Student: Which surface of the target does this antibody Fv cover? The target is a hydrogenase maturation protease from Candidatus Komeilibacteria.

Target sequence: MHKLKVSVFGNPDLPMDAMPIALLPELRKQFPDIEFIHQDPNEECRPLGDTWYIIDAVKGIDKVRLITEMDIIKVSKRLSMHDYDLGMHLTLLKKIYPQLKLRIIGVPIGNKPADILPDVVEMLSSALRENKDR

Starting heavy and light chains: VH: QVQLVQSGAEVKKPGASVKVSCKASGYTFTSYVIHWVRQAPGQGLEYMGWINPRSGVTNYAQKFQGRVTMTRDTSISTVYMEVRRLRSDDTAVYYCATLSIDLNVWGQGTLVTVSS VL: DIVMTQSPSSLSASVGDRVTITCRASQNIYYSVHWYQHEPGKAPKLLIYAASYLQGGVTSRFSGSGSGTDFTLTISTLQPEDFATYYCLQGYDQLDTFGGGTKVDIK

Modelled complex:
Amino acid sequence: MHKLKVSVFGNPDLPMDAMPIALLPELRKQFPDIEFIHQDPNEECRPLGDTWYIIDAVKGIDKVRLITEMDIIKVSKRLSMHDYDLGMHLTLLKKIYPQLKLRIIGVPIGNKPADILPDVVEMLSSALRENKDR
Amino acid sequence: QVQLVQSGAEVKKPGASVKVSCKASGYTFTSYVIHWVRQAPGQGLEYMGWINPRSGVTNYAQKFQGRVTMTRDTSISTVYMEVRRLRSDDTAVYYCATLSIDLNVWGQGTLVTVSS
Amino acid sequence: DIVMTQSPSSLSASVGDRVTITCRASQNIYYSVHWYQHEPGKAPKLLIYAASYLQGGVTSRFSGSGSGTDFTLTISTLQPEDFATYYCLQGYDQLDTFGGGTKVDIK
């Protein structure tokens, strides 16, 4: 059984993109059994496993939302990742790894970190239960 | 009605141990890390460490490594913090707290007095 | 260990004054600073989290700013209930660290 790994994307120099980073210290203490990896979408990103968990800011949502590989086509056209390059990169990776499953915890832009943290915690708790049942 | 309720004041001699309890109510106990902070007379707040009540994982500030143990009992929503080999400079008010950005709740504090 | 250097250690001010308190981190902690008010005989109270977010129920006279290594707590119009000791807390790494505190006395 592998330790669950979660990629966290965000640019701390951009206020709209800083939300996942503001949560990260809290998440690390709450989930010492998850390895959180802060990643830059401009660098090469490989899937961290057969199911790849990601936390990223998403435009066009008002609540924390789970976005899957089936939603990626829609996200690139209707709901955009705040980092446009990440959305395109994930689309390419799905073509390279057709069996790849994506679990993107999309956080809304403009909400306070304290208002969205409980939903992120719940989704990560669900991911831990799923991972341990394997 | 979120509360952290701590055990009562203690008087100890140097070399003894003290164990302070912190009982949580009004929220999901296993969803929030419990931190311990102390304040000696005339001093500022001093961070001691934390326990994750879901996993039992702990992390202690370097000053307290080897002398402090934190444990929990999820069946009664309670954490415990023990300081061993007490010295007079361990005299302080000890607080438990959630310190989370979405839940910031402090216990009432526990005075531990270490005197010969 | 991340060191938080807080200044000033104390200050005196009049009701109505604008008060500014600073913390400097020994390394980049991005936005992971929190500001607490501590009155004698009470538990500490969170004012500002993640550098600039006002805690629910806290008066908007308090504000926070900064990122990276330099952070500021501001009280725009000091009130009689604001004399207390203020602490910054970094939450960036596995262990938190308090600044040394700033005691605000009313003249």

Tutor: It covers the target's helical stretch around E26, K29 and Q30, the loop residues P12, P32 and D33, and a neighbouring patch from K112 to P118. Numbering runs sequentially along each chain, without an antibody scheme. All structures and binding changes here come from computation, not measurement.

Student: Take heavy-chain R to L at position 54, with light-chain Y to F at 31 and Y to A at 92. Does this favour binding?

Tutor: It strongly disfavours predicted binding. Leucine gives up R54's salt bridge with target D33 and hydrogen bond to the Q30 backbone. F31 packs on target P12 and A18 but lacks the hydroxyl to bond with P12's backbone. Position 92 only grazes target P25 either way, so the polar losses are the likelier cause.

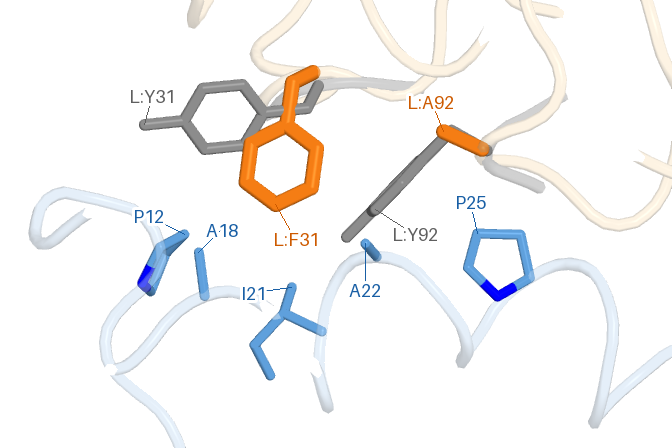
Light-chain Y to F at 31 and Y to A at 92 near target P12, A18 and P25, with old side chains gray, new ones orange and target residues blue. Dashes in these pictures mark polar contacts in a single prediction; some don't hold up in repeat predictions, and the text doesn't count them.

Student: Is binding worse or better with heavy-chain V to P at position 33 and I to G at 101?

Tutor: Far worse, as modelled, with no reliable pose. V33 lies against target K29, while I101 in CDR-H3 packs on E26, P113, A114 and L117. Glycine removes that hydrophobic side chain and proline constrains the backbone; either could hurt.

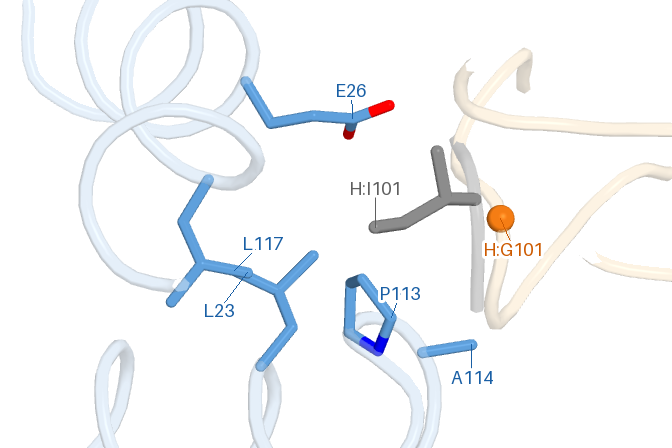
Heavy-chain I to G at 101, overlaid on the earlier pose, near target E26, P113 and L117.

Student: I can only afford improvements. Does heavy-chain T to R at position 30 and V to A at 33, with light-chain L to I at 54, qualify?

Tutor: It doesn't; predicted binding falls sharply and the placement is uncertain. T30 and L54 only brush target Q30 and K112, respectively. Alanine may offer target K29 too little surface, but its effect isn't isolated.

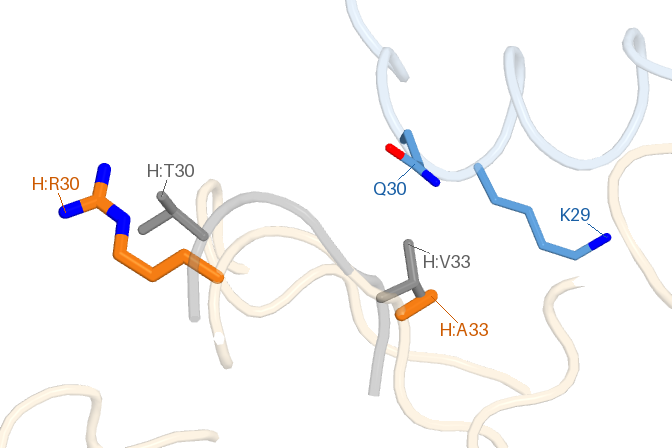
Heavy-chain V to A at 33 and T to R at 30 beside target K29 and Q30.

Student: Is heavy-chain R to Y at position 54, with light-chain Y to F at 30, better, worse or the same as the current lead?

Tutor: Much worse in the prediction, without a dependable pose. Tyrosine cannot supply arginine's charge to target D33. Light-chain F30 retains the ring that packs on target P12 in the lead, so it seems the milder edit.

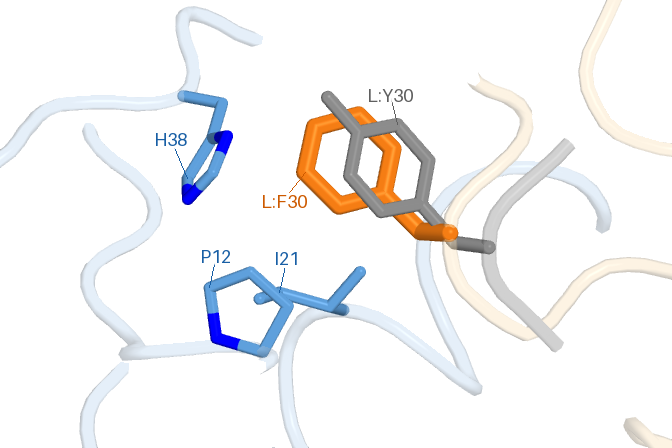
Light-chain Y to F at 30 near target P12 and I21.

Student: Does heavy-chain I to V at position 101, with light-chain S to L at 32, favour or disfavour binding?

Tutor: Neither; it is predicted to be about level, so the starting design stays. The pose shifts: V101 now meets target M19 and A22, and L32 packs on I21 and P25, where serine just skims P25. Heavy-chain T28, S31 and Y32 gain packing around target L117 and P118, perhaps offsetting the loss of heavy-chain N52's hydrogen bonds and R54's salt bridge.

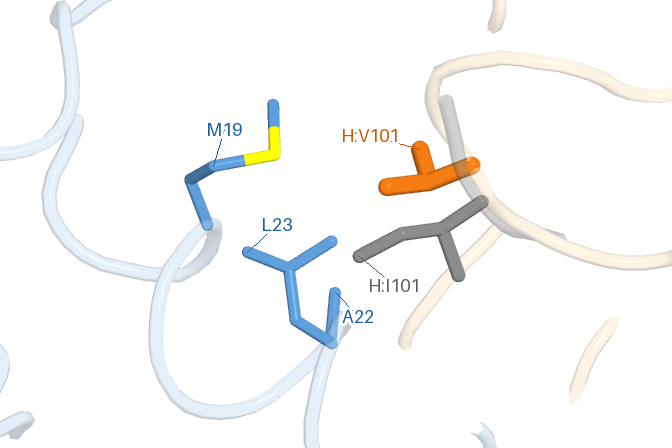
Heavy-chain I to V at 101 near target M19, A22 and L23, with the old binder overlaid on the new pose.

Student: Worse or better with heavy-chain L to A at position 99, plus light-chain Y to H at 31 and G to A at 91?

Tutor: The model says far worse, and finds no convincing pose. In the lead, L99 hardly reaches target E26, Y31 bonds to the P12 backbone, and G91's backbone bonds to K29. The shorter histidine may miss P12, though the blame cannot be assigned.

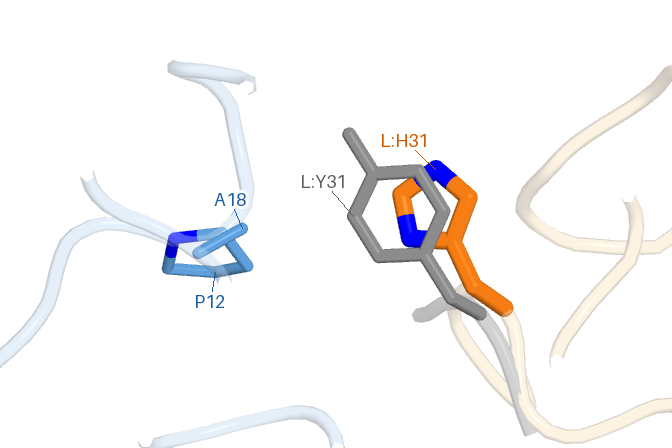
Light-chain Y to H at 31 near target P12 and A18.

Student: Does heavy-chain S to K at position 31 and W to D at 50, with light-chain Y to I at 53, qualify as an improvement?

Tutor: No; computed binding drops steeply and no pose is trustworthy. S31 bonds to target Q30 through its backbone. W50 packs on target K29, and Y53 on K112 and P113. Losing those broad rings plausibly costs more than an aspartate near lysine could repay.

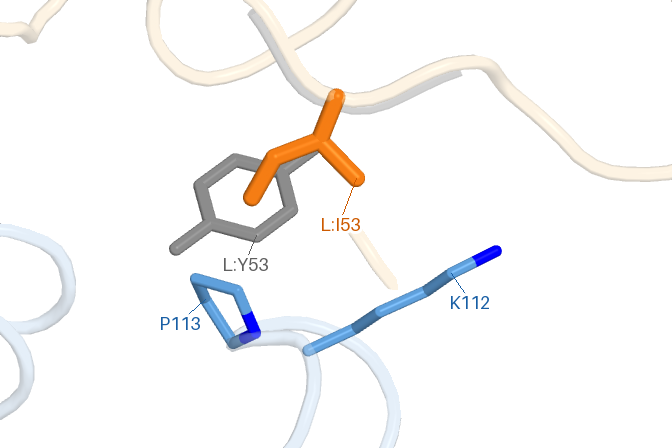
Light-chain Y to I at 53, overlaid on the earlier pose, beside target K112 and P113.

Student: How does heavy-chain Y to F at position 32 and V to P at 33, with light-chain Y to T at 49, compare?

Tutor: It is predicted to be much worse. P33 still packs on target K29 and adds Q30, which position 32 only grazes with either ring. But threonine loses framework Y49's packing on target P113 and A114 and its bond to A114's backbone. Heavy-chain S31 also loses its hydrogen bond, and heavy-chain D102 sits near the like-charged target E26.

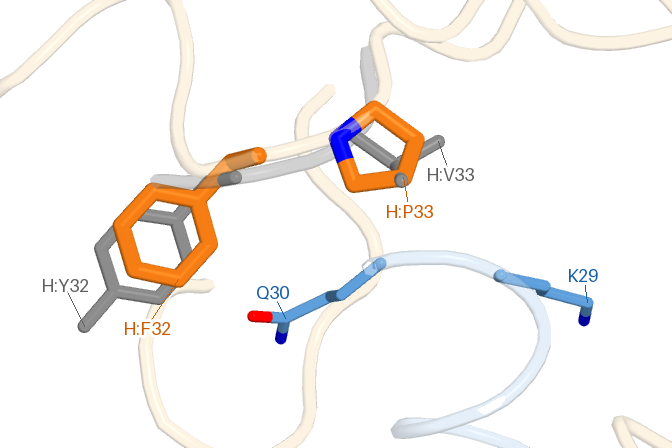
Heavy-chain V to P at 33 and Y to F at 32 beside target K29 and Q30.

Student: Does heavy-chain S to T at position 55, with light-chain Y to F at 53, favour binding?

Tutor: It favours predicted binding, and this design becomes the current lead. T55 in CDR-H2 packs on target P32, which serine scarcely reaches; the added methyl suits proline's nonpolar ring. F53 keeps the packing on target K112 and P113, suggesting the hydroxyl is dispensable. Both edits carry forward, with the credit undivided.

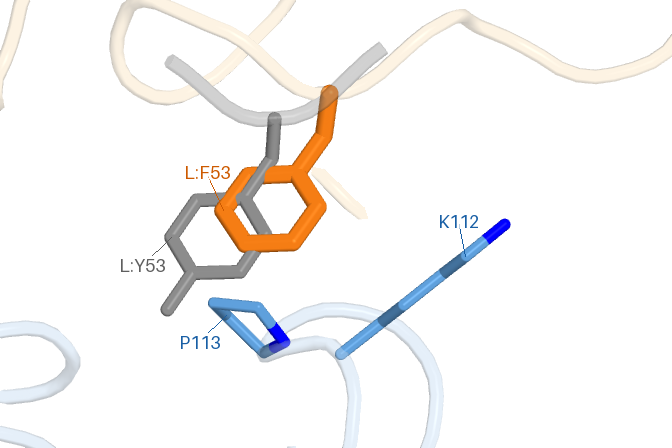
Light-chain Y to F at 53 beside target K112 and P113.

Student: Is binding worse or better with heavy-chain R to Y at position 54, plus light-chain Y to R at 31 and S to G at 32?

Tutor: Far worse by prediction, with the pose unresolved. In this lead, Y31 only brushes target P12 and P15, and S32 brushes P25. That points toward losing R54's hold on target Q30 and D33.

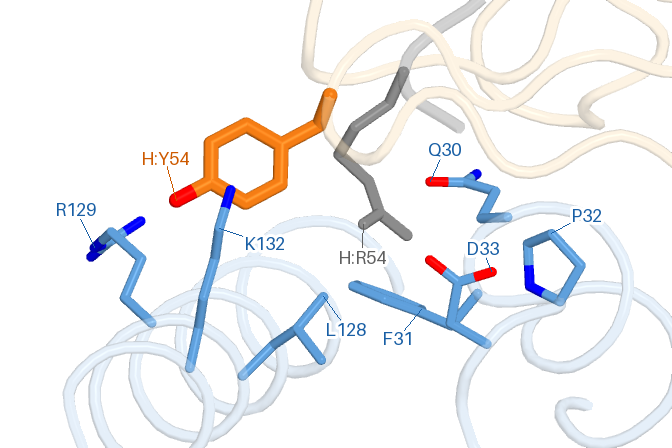
Heavy-chain R to Y at 54 near target Q30, P32 and D33.

Student: Would heavy-chain N to D at position 52, with light-chain Y to F at 31, earn a place in my budget?

Tutor: It wouldn't; expected binding falls heavily, with no credible pose. N52 packs on target P32 and bonds to the K29 and Q30 backbone. Aspartate cannot normally donate hydrogen bonds to backbone carbonyls, which probably matters more than the hydroxyl of the lightly engaged Y31.

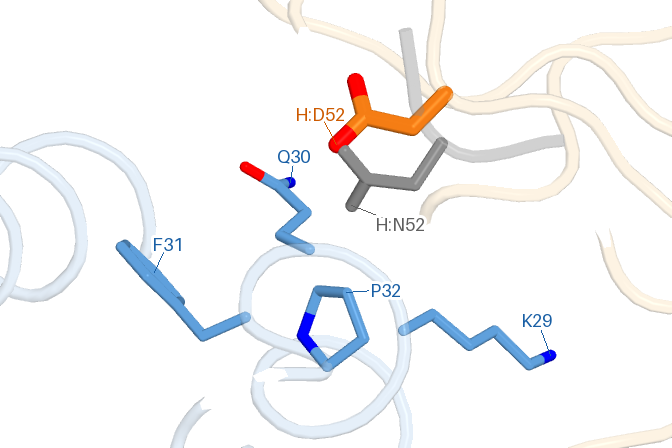
Heavy-chain N to D at 52 beside target K29, Q30 and P32.

Student: Is heavy-chain R to K at position 54, with light-chain Y to A at 31, better, worse or the same?

Tutor: Much worse, as computed, and the binder has no clear placement. Lysine keeps the charge but may not bridge target Q30 and D33 as arginine's broad tip does. However, Y31's ring disappears too, and every R54 replacement so far comes with an edit at light-chain 30 or 31.

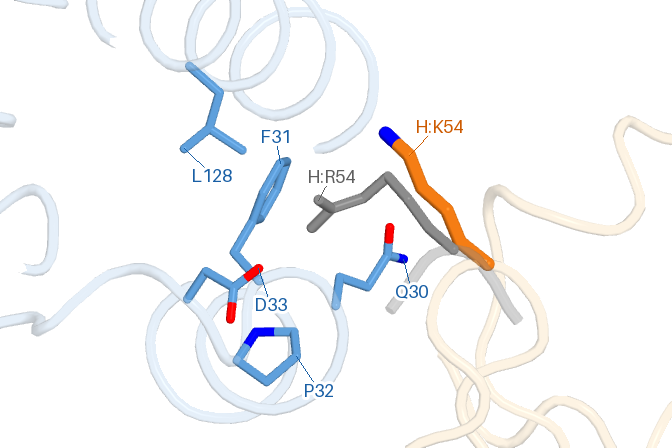
Heavy-chain R to K at 54 near target Q30 and D33.

Student: Do heavy-chain V to Y at position 57 and S to N at 100, with light-chain F to V at 53, favour binding?

Tutor: They strongly disfavour it in the model, leaving the pose in doubt. Tyrosine may crowd target P32, where V57 packs, and valine may cover K112 and P113 less well than F53. S100 has only marginal contact with target E26.

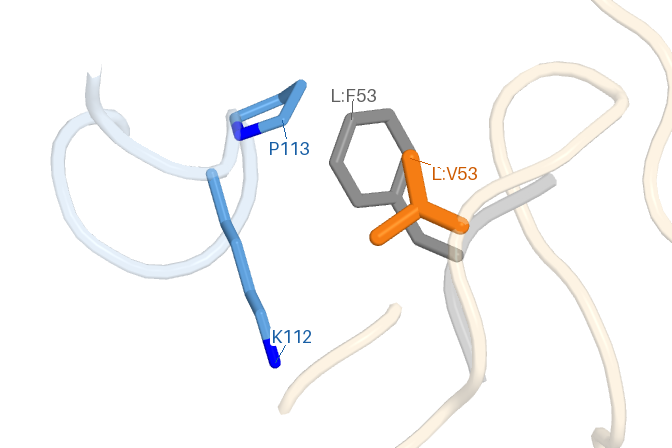
Light-chain F to V at 53, overlaid on the earlier pose, beside target K112 and P113.

Student: Worse or better with heavy-chain W to Q at position 50, T to F at 55 and D to L at 102?

Tutor: Predicted worse, though less drastically. Q50 trades packing on target K29 for a hydrogen bond, F55 reaches D33 as well as P32, and L102 adds L117 to A114 and P118. Light-chain Y30 and Y31 gain packing too. Yet heavy-chain N52 and R54 lose their bonds to target Q30's backbone, and N52 leaves P32, which may outweigh the gains.

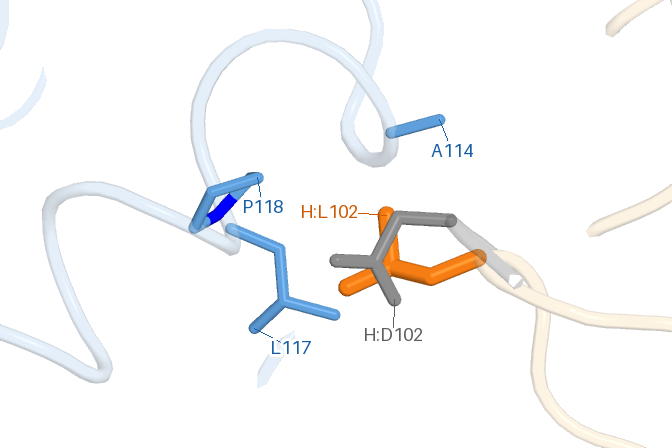
Heavy-chain D to L at 102 beside target A114, L117 and P118.

Student: Does heavy-chain T to S at position 55 and I to F at 101, with light-chain F to Y at 53, qualify as an improvement?

Tutor: It doesn't; predicted binding is roughly flat, so the lead stays. The reversions loosen contact with target P32 while preserving that with K112 and P113. F101 keeps isoleucine's packing partners and adds target L23, though the backbone bond to E26 goes. This is the starting design plus F101, and it matches the improved lead, suggesting the ring helps.

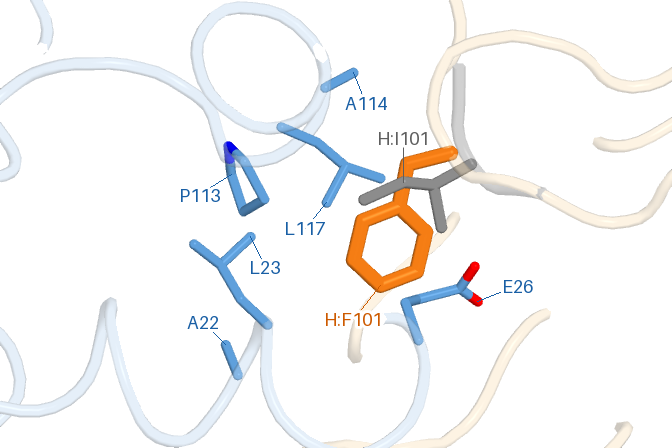
Heavy-chain I to F at 101 among target L23, E26, P113 and L117.

Student: Is heavy-chain S to K at position 31 and I to F at 101, with light-chain G to A at 91, better, worse or the same?

Tutor: Better, as predicted, making it the current lead. K31 forms a salt bridge with target E122, whereas the previous lead's serine just skims Q30. F101 leaves target E26 but packs on L23, P113, A114 and L117. A91 gives up glycine's backbone bond to target K29. The salt bridge and ring probably drive the gain, though neither is isolated here. K31 and A91 also appear in much poorer designs, so companion edits matter.

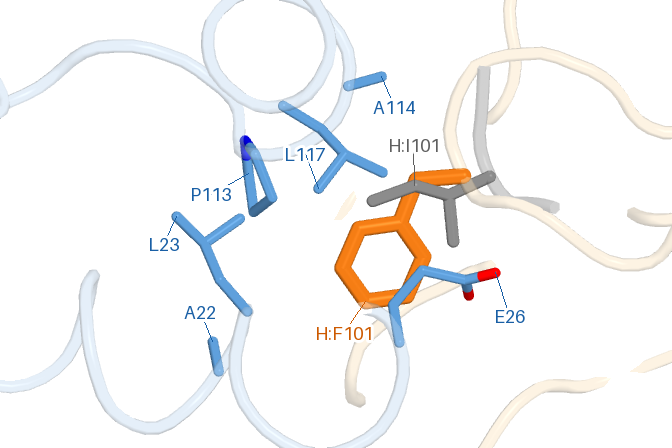
Heavy-chain I to F at 101 near target A22, L23, A114 and L117.

Student: Which design is best overall, and what does this target want?

Tutor: That last design, which has a confidently modelled interface and better predicted binding than the start. It carries heavy-chain K31, T55 and F101 with light-chain F53 and A91.

Final sequences: VH: QVQLVQSGAEVKKPGASVKVSCKASGYTFTKYVIHWVRQAPGQGLEYMGWINPRTGVTNYAQKFQGRVTMTRDTSISTVYMEVRRLRSDDTAVYYCATLSFDLNVWGQGTLVTVSS VL: DIVMTQSPSSLSASVGDRVTITCRASQNIYYSVHWYQHEPGKAPKLLIYAASFLQGGVTSRFSGSGSGTDFTLTISTLQPEDFATYYCLQAYDQLDTFGGGTKVDIK

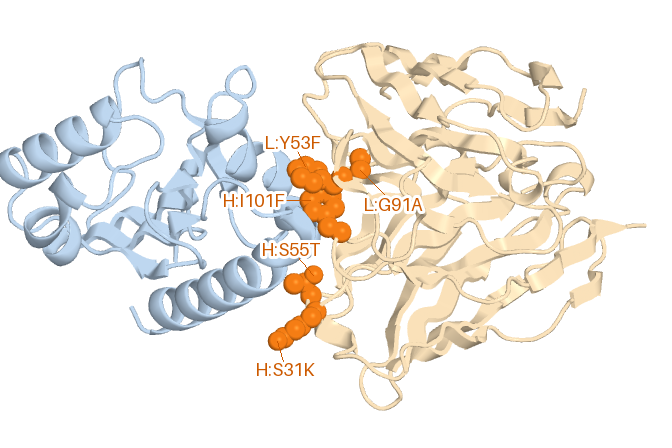
The final complex, with the target pale blue, the binder pale orange and side chains that differ from the start as orange spheres.

Tutor: The predictions favour enclosing target K29, with heavy-chain V33, H35 and W50 packing on it, light-chain D96 pairing with its charge and light-chain D93's backbone bonding to it. They favour hydrogen-bond donors at heavy-chain 52 and 54, asparagine and arginine, for the target backbone at K29 and Q30, and compact heavy-chain T55 and V57 against P32. Target D33 and E122 suit positive partners, heavy-chain R54 and K31.

Target L23 and the patch from K112 to L117 suit aromatic rings: heavy-chain F101 and light-chain Y49 and F53. Light-chain Y30 and Y31 cover target P12 and A18. The predictions argue against shrinking these rings, replacing heavy-chain V33, W50 or R54, or putting an acid at heavy-chain 52, although each warning rests on edits made in combination.